# Substitutions in a nanobody against CD209 antigen-like protein E

The target was CD209 antigen-like protein E from Ovalentaria.

Target sequence: LLCPTHWRYFKTKCYFVSTVKKNWTESRRACISEGADLVIINNHEEQSFVHGMLHKDQNAWIGLTDSLTEGVWMWVDKTPVTKSYWLPGQPNNYRGQDCGEMVQTDSGGKWNDDGCFSQQLWICEK

Starting nanobody, numbered sequentially rather than by an antibody scheme: QVQLQESGGGLVQAGGSLRLSCAASGNIFSNDLMGWYRQAPGKERELVAGIIDERRIFYADSVKGRFTISRDNAKNTVYLQMNSLKPEDTAVYYCAVIADDESRGGMLYAYWGQGTQVTVSS

Folding the sequences together gives this model.
Amino acid sequence: LLCPTHWRYFKTKCYFVSTVKKNWTESRRACISEGADLVIINNHEEQSFVHGMLHKDQNAWIGLTDSLTEGVWMWVDKTPVTKSYWLPGQPNNYRGQDCGEMVQTDSGGKWNDDGCFSQQLWICEK
Amino acid sequence: QVQLQESGGGLVQAGGSLRLSCAASGNIFSNDLMGWYRQAPGKERELVAGIIDERRIFYADSVKGRFTISRDNAKNTVYLQMNSLKPEDTAVYYCAVIADDESRGGMLYAYWGQGTQVTVSS
């Protein structure tokens, strides 16, 4: 058994997409309660897989947040962003502390910054 | 609260070396990221090097092989050894600590130093 029921296997990790919406912090807690965390994306293969888990009209929180000052975006494991997939013009840091989400475009999945209190689906990895 | 004090910047000729230090006061944990970012005039602030521990060390491609980051947890200090300096390394270098913000439900929080100027003359 590679992954728990309702989790999908990819490259030695298990991934889960929620069926309900929560703000970023509560979404992270939900992942942690399953022994996971919000998804981290370090390369194109991971980006493509994670995007492919979502339906065309779905957005979801990923493990990306800015650190409140100077627009520095970090993953939940405190590692820096190395490869990014932002929508054009993003991140715009419009409201101070923002969180990252996977969104759908005509050309595939991209990242958008949104206020961390917005209700979204989320994606865990473990 | 975390406070950061940078030192070691200055003017140096191309090919030379500098060693930056950043002493942190306050609660710094062994799993927090400590590191260095830099910002040249008209450019975005960029990661130079970061360290969590011996196994998780990160460098910008432009500095790999020339810069070495290290961390002394007993002194809450992070160091950046900068060798083979080039004019394009000229920037203000900022020390940073990335930690969990317990008051915001585990959101990340960055502490920044005031910056130290590094100028590399040709």

Every structure and every statement about binding here came from prediction, not measurement.

## R104H

Bearing the R104H substitution in CDR3, the binder was predicted to bind with about unchanged strength. The arginine had rested against the target's L68, whereas the histidine only grazed the target's T25. The L68 contact therefore seemed dispensable at this position, and the starting design remained the current lead.

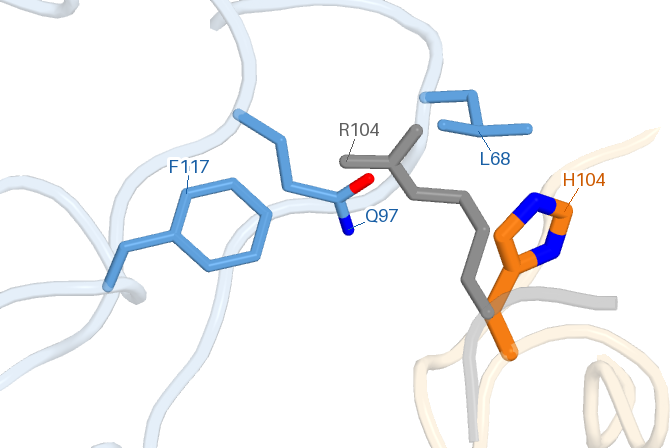
R104H near the target's L68, Q97 and F117, with the old side chain in gray, the new one in orange and target residues in blue. Here and below, any dashes link polar atoms that lie close in one sampled model; the text follows the consensus of the predictions, so the two can differ.

## D32N, F58W and A110N

Together, D32N, F58W and A110N were predicted to be very unfavorable for binding. In the current lead, D32 in CDR1 formed a salt bridge with the target's K78, F58 in CDR2 lay against the target's T79 and P80, and A110 in CDR3 brushed the target's S67 and T69. The variant could not be docked reliably, so the loss could not be traced to the missing charge or to either larger side chain. It was set aside.

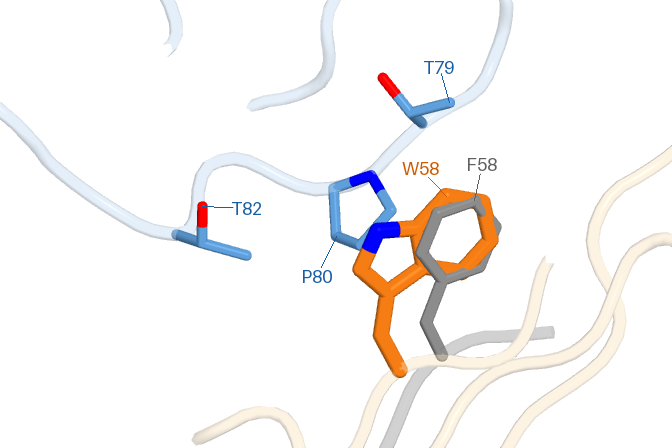
F58W beside the target's T79, P80 and T82.

## D100W

The predicted effect of D100W in CDR3 was that binding became neither stronger nor weaker. The aspartate's salt bridge with the target's K78 gave way to tryptophan packing against the target's T65, M74, V76 and K78. The binder also repositioned, losing the D32 salt bridge and a backbone hydrogen bond from G106 to the target's R28. New nonpolar contact may have roughly offset the polar losses, and the substitution was not kept.

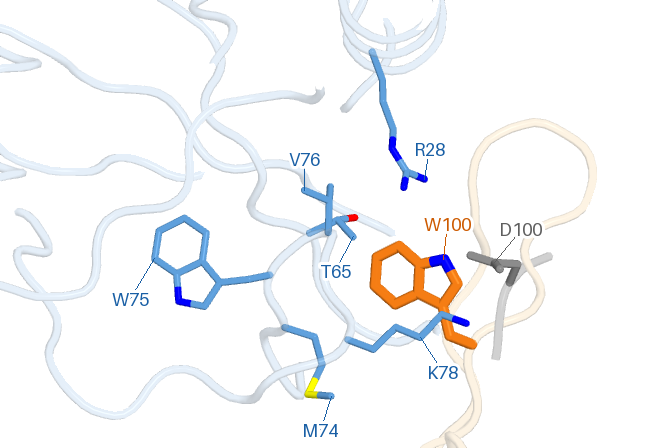
D100W among the target's R28, T65, M74, V76 and K78.

## I52E, F58I and G106D

With I52E, F58I and G106D, the binder was expected to bind far less tightly. I52 in CDR2 had skimmed the target's D77, K78 and T79, F58 had covered the target's T79 and P80, and G106 in CDR3 had made the backbone hydrogen bond to the target's R28. An added acid near the target's D77 or the lost aromatic ring could have hurt, but no dependable complex emerged to test either idea. The current lead stood.

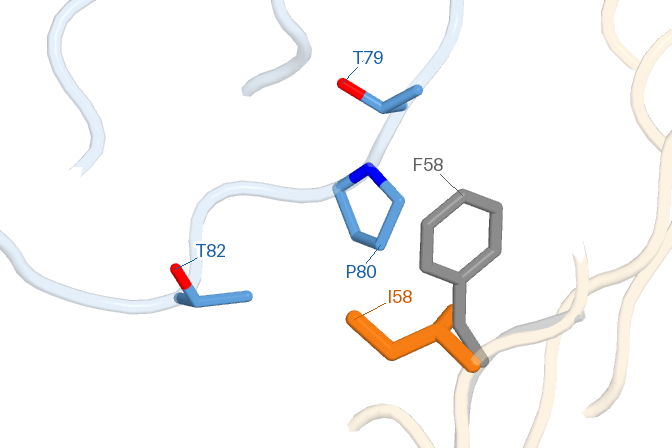
F58I near the target's T79, P80 and T82, with the variant overlaid on the earlier design's pose.

## L108W

In a word, the prediction for L108W was worse. This CDR3 leucine had nestled against the target's T65, M74 and K78, and with tryptophan the binder found no convincing placement. The rigid double ring was probably too large for a space that suited leucine, which was retained.

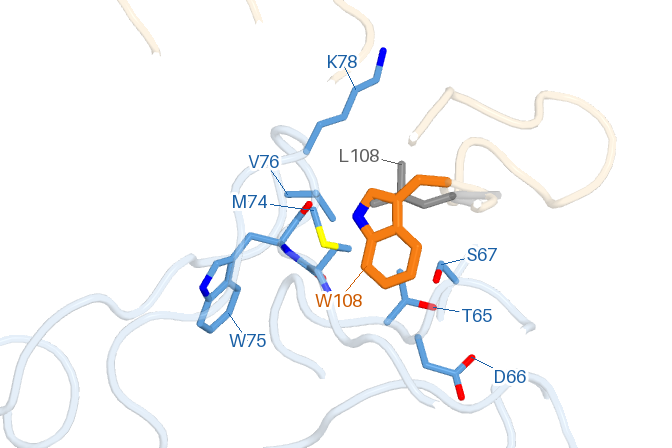
L108W overlaid on the earlier design's pose, near the target's T65, M74, V76 and K78.

## G106Y

Bearing G106Y, the binder was predicted to bind the target more strongly. Glycine had offered only its backbone hydrogen bond to the target's R28. Tyrosine preserved that bond and laid its ring against the target's helical R28, R29 and I32, although the binder's Y109 lost touch with the target's L68. Arginine's long stem and isoleucine both make good partners for an aromatic ring, which plausibly explained the gain. This variant became the current lead.

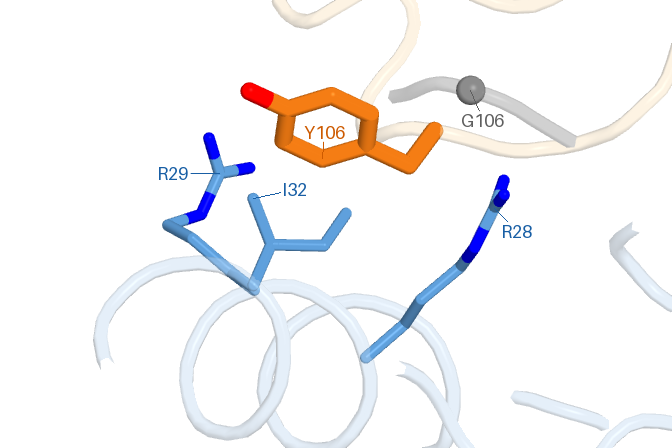
G106Y alongside the target's R28, R29 and I32.

## I98F, G105H and L108A

The CDR3 combination of I98F, G105H and L108A was predicted to be strongly unfavorable for binding. The binder's F98 touched the target's M74 as isoleucine had, while H105 gave up glycine's faint contact with the target's T25 and R29. A108 still reached the target's K78 but no longer T65. The binder settled differently, and its M107 left the target's W24. Shrinking the leucine was a reasonable suspect, though it was not tested alone, and none of these substitutions was kept.

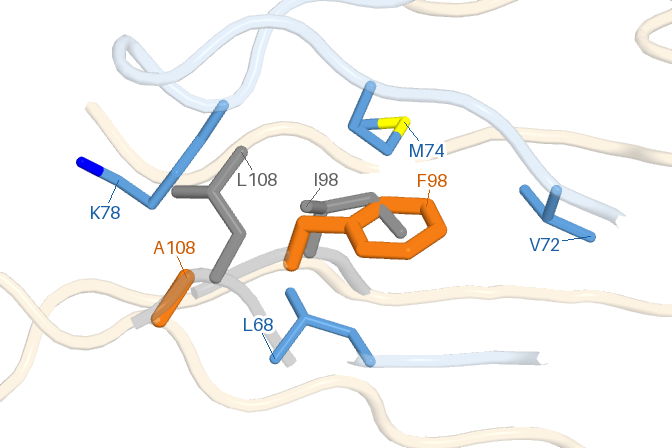
L108A and I98F near the target's L68, V72, M74 and K78, with the old binder overlaid on the new pose.

## D32Q, E102D and M107Q

The predicted effect of D32Q, E102D and M107Q was weaker binding. The binder's Q32 lost the salt bridge to the target's K78, and D102 in CDR3 lost a glancing contact with the target's R29. Methionine at CDR3 position 107 had lain against the target's W24, T25 and C116, but glutamine merely brushed the target's L68 and Q97. The binder's Y106 also lost its backbone hydrogen bond. A polar amide may have suited that largely nonpolar patch poorly, though the causes were entangled. The current lead was unchanged.

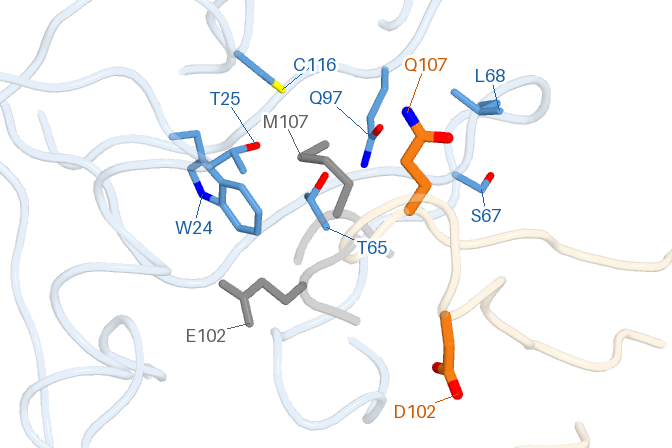
M107Q and E102D, shown with the target's W24, T25, L68, Q97 and C116.

## M107W

With M107W, the binder was expected to bind about as tightly as the current lead. Tryptophan kept methionine's contacts with the target's W24, T25 and C116 and extended to the target's Q97 and C99. The patch evidently had room for a large ring, but the contacts did not explain why wider coverage brought no clear benefit. This variant was not carried forward.

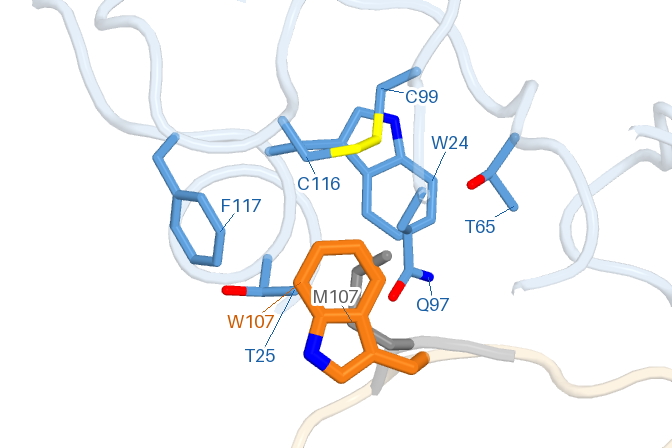
M107W against the target's W24, T25, Q97, C99 and C116.

## L33R, E102Y and M107W

Summed up in a word, the forecast for L33R, E102Y and M107W was better. In CDR1, L33 had hardly reached the target's K78, whereas arginine lay along it and hydrogen-bonded to its backbone. The neighbouring D32 salt bridge disappeared. The binder's Y102 found the target's I32, and W107 covered the target's W24, T25, C99, C116 and F117.

Because M107W alone had been neutral in the predictions, the gain seemed to need at least one of the other substitutions, perhaps acting together with it. All three entered the current lead.

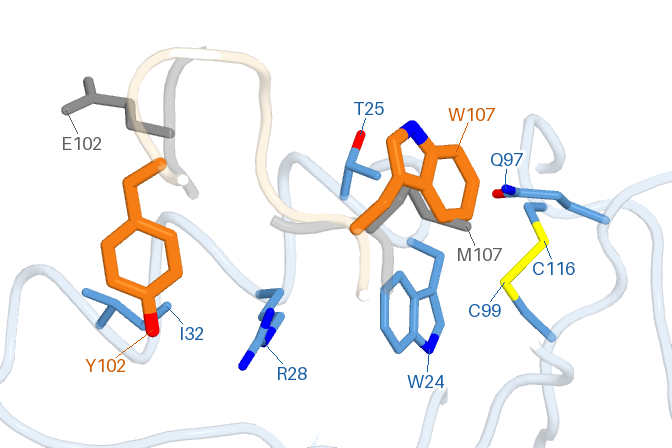
M107W and E102Y, shown with the target's W24, T25, R28, I32, C99 and C116.

## R33V

Bearing R33V, the binder was predicted to bind much less strongly. Valine still touched the target's K78, but its side chain could not donate a hydrogen bond to that residue's backbone. The binder's I52 also came away from the target's K78, and Y106 from the target's T25. Arginine's reach and hydrogen bond thus appeared to steady the wider interface, and it stayed.

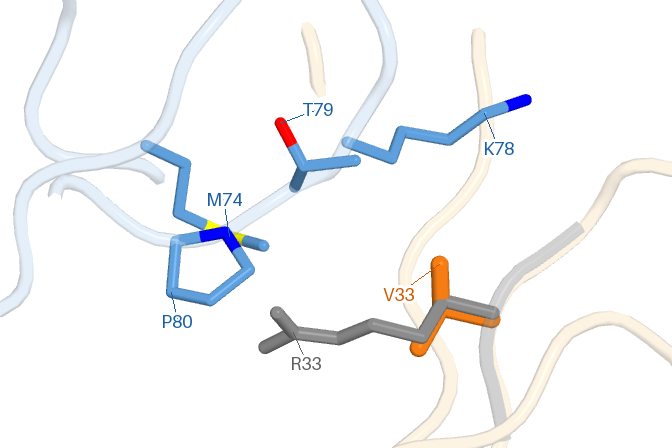
R33V near the target's M74, K78, T79 and P80.

## I98F

On its own, I98F was predicted to be neutral for binding. Isoleucine had contacted the target's M74 and K78, while phenylalanine contacted the target's V72 and M74. The binder regained its D32 salt bridge, but L47 left the target's P80 and W107 left the target's C99. This looked like an even trade, suggesting that either hydrophobic side chain could serve. The current lead kept isoleucine.

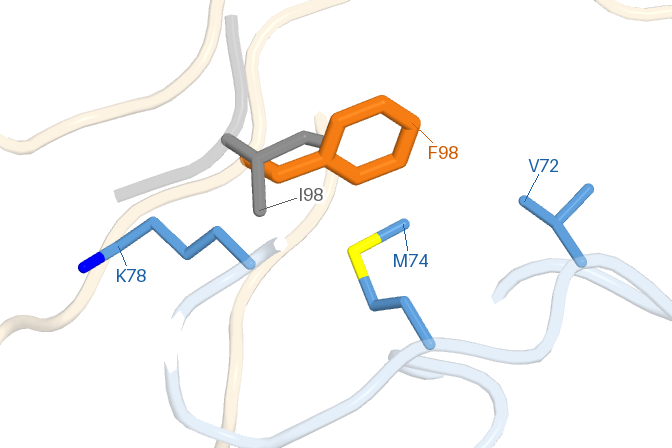
I98F beside the target's V72, M74 and K78.

## F29S

The computed effect of F29S in CDR1 was stronger binding. Neither side chain made lasting contact with the target. Elsewhere, the binder's I98 gained the target's L68 and L108 gained the target's K78, while framework residues Y37 and L47 withdrew from the target's V72 and P80, respectively. The smaller residue may have let the loops settle differently, but the contacts offered no direct explanation. This variant became the current lead.

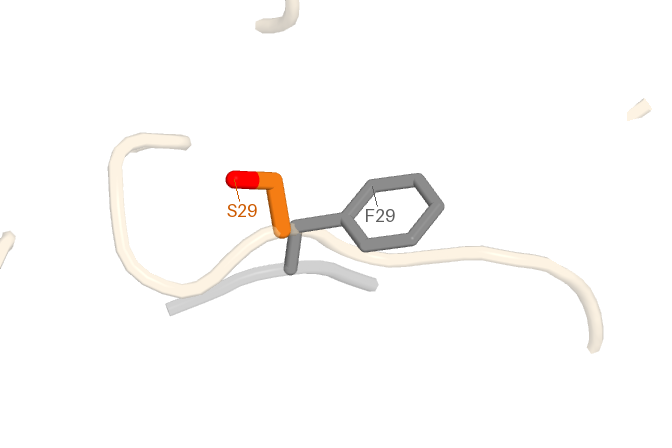
F29S, with no target residue close enough to be drawn.

## W107M

With W107M, the binder was expected to bind far less tightly. Tryptophan had spanned the target's W24, T25, S67, C99, C116 and F117, and of these methionine held only W24 and T25. The binder's Y106 also lost the target's T25. The same two side chains had been about equivalent before positions 29, 33 and 102 changed, so the value of the large ring apparently depended on the rest of the binder. Tryptophan was retained.

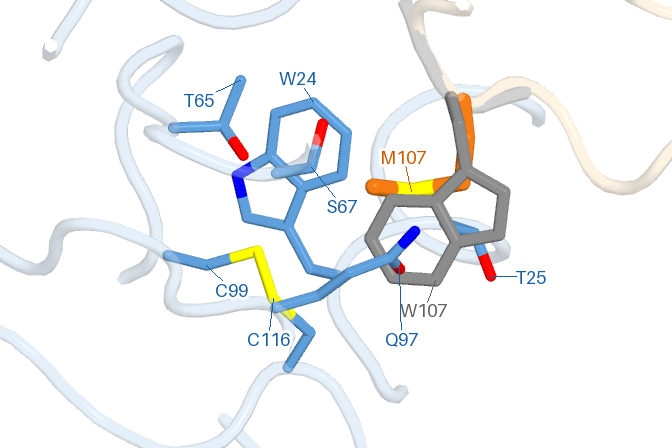
W107M near the target's W24, T25, S67, C99 and C116.

## R33N, Y106F and A110V

The one-word prediction for R33N, Y106F and A110V was worse. The binder's N33 kept the hydrogen bond to the target's K78 backbone but lost arginine's packing. F106 reproduced tyrosine's contacts, making the missing hydroxyl a less obvious culprit. A110 had sat against the target's L68, whereas valine only skimmed the target's S67. The binder's I98 also left the target's L68. Looser packing around the target's K78 and L68 may have outweighed a new salt bridge from the binder's R56 to the target's D77. The variant was dropped.

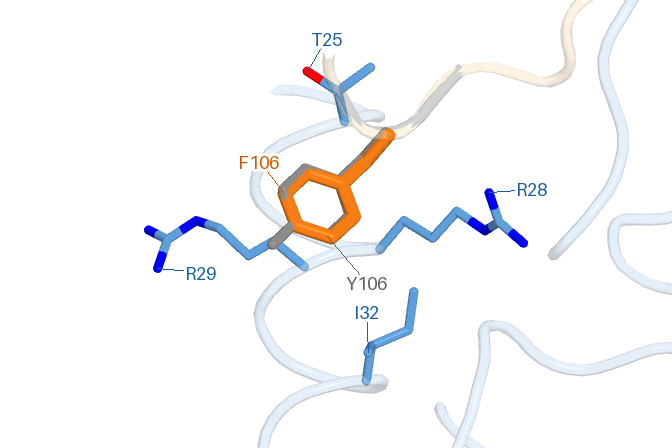
Y106F alongside the target's T25, R28, R29 and I32.

## F58W, Y102R and Y106N

Bearing F58W, Y102R and Y106N, the binder was predicted to bind much less strongly. Its W58 met the target's T79 and P80 as phenylalanine had, but R102 lost tyrosine's hold on the target's I32. The binder's N106 kept the backbone hydrogen bond and the I32 contact while surrendering packing against the target's T25, R28 and R29. Removing both rings, and adding positive charge near an arginine-bearing helix, offered a plausible explanation, though no single substitution could be blamed. The current lead stood.

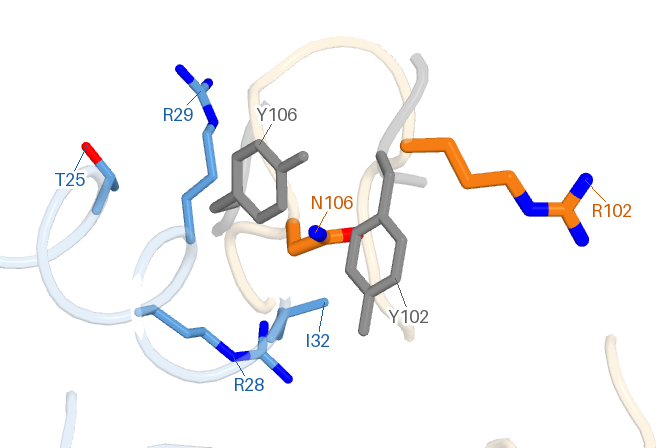
Y106N and Y102R near the target's T25, R28, R29 and I32.

## What the predictions favored for this target

The best design carried F29S, L33R, E102Y, G106Y and M107W. It had a confidently modelled interface and was predicted to bind far better than the starting nanobody.

Final sequence: QVQLQESGGGLVQAGGSLRLSCAASGNISSNDRMGWYRQAPGKERELVAGIIDERRIFYADSVKGRFTISRDNAKNTVYLQMNSLKPEDTAVYYCAVIADDYSRGYWLYAYWGQGTQVTVSS

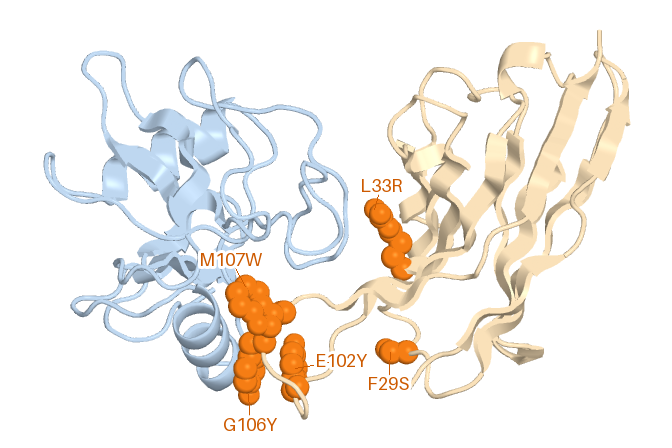
The whole final complex, with the target in pale blue, the binder in pale orange and the side chains that differ from the start as orange spheres.

The predictions favored aromatic CDR3 side chains along the target's helical face. The binder's Y106 covered the target's T25, R28, R29 and I32 while hydrogen-bonding through its backbone, and Y102 also met the target's I32, though its contribution was never isolated. The binder's W107 filled the adjoining patch around the target's W24, C99, C116 and F117, becoming important in the later design.

The other focus was the target's K78. The models favored a long hydrogen-bond donor at binder position 33, supported by a backbone hydrogen bond from N31 and salt bridges from D100 to the target's K78 and R28. The D32 salt bridge appeared dispensable. Nearby, the binder's hydrophobic I98 and L108 covered the target's L68 and M74, A110 met the target's L68, and F58 lay against the target's T79 and P80. Away from the interface, serine was preferred to phenylalanine at binder position 29.

The predictions argued most directly against tryptophan at binder position 108, valine at 33 and, in the later design, methionine at 107. Small or polar replacements for the binder's Y102, Y106, M107 and L108 also accompanied predicted losses, but only in combinations, so those warnings were less certain.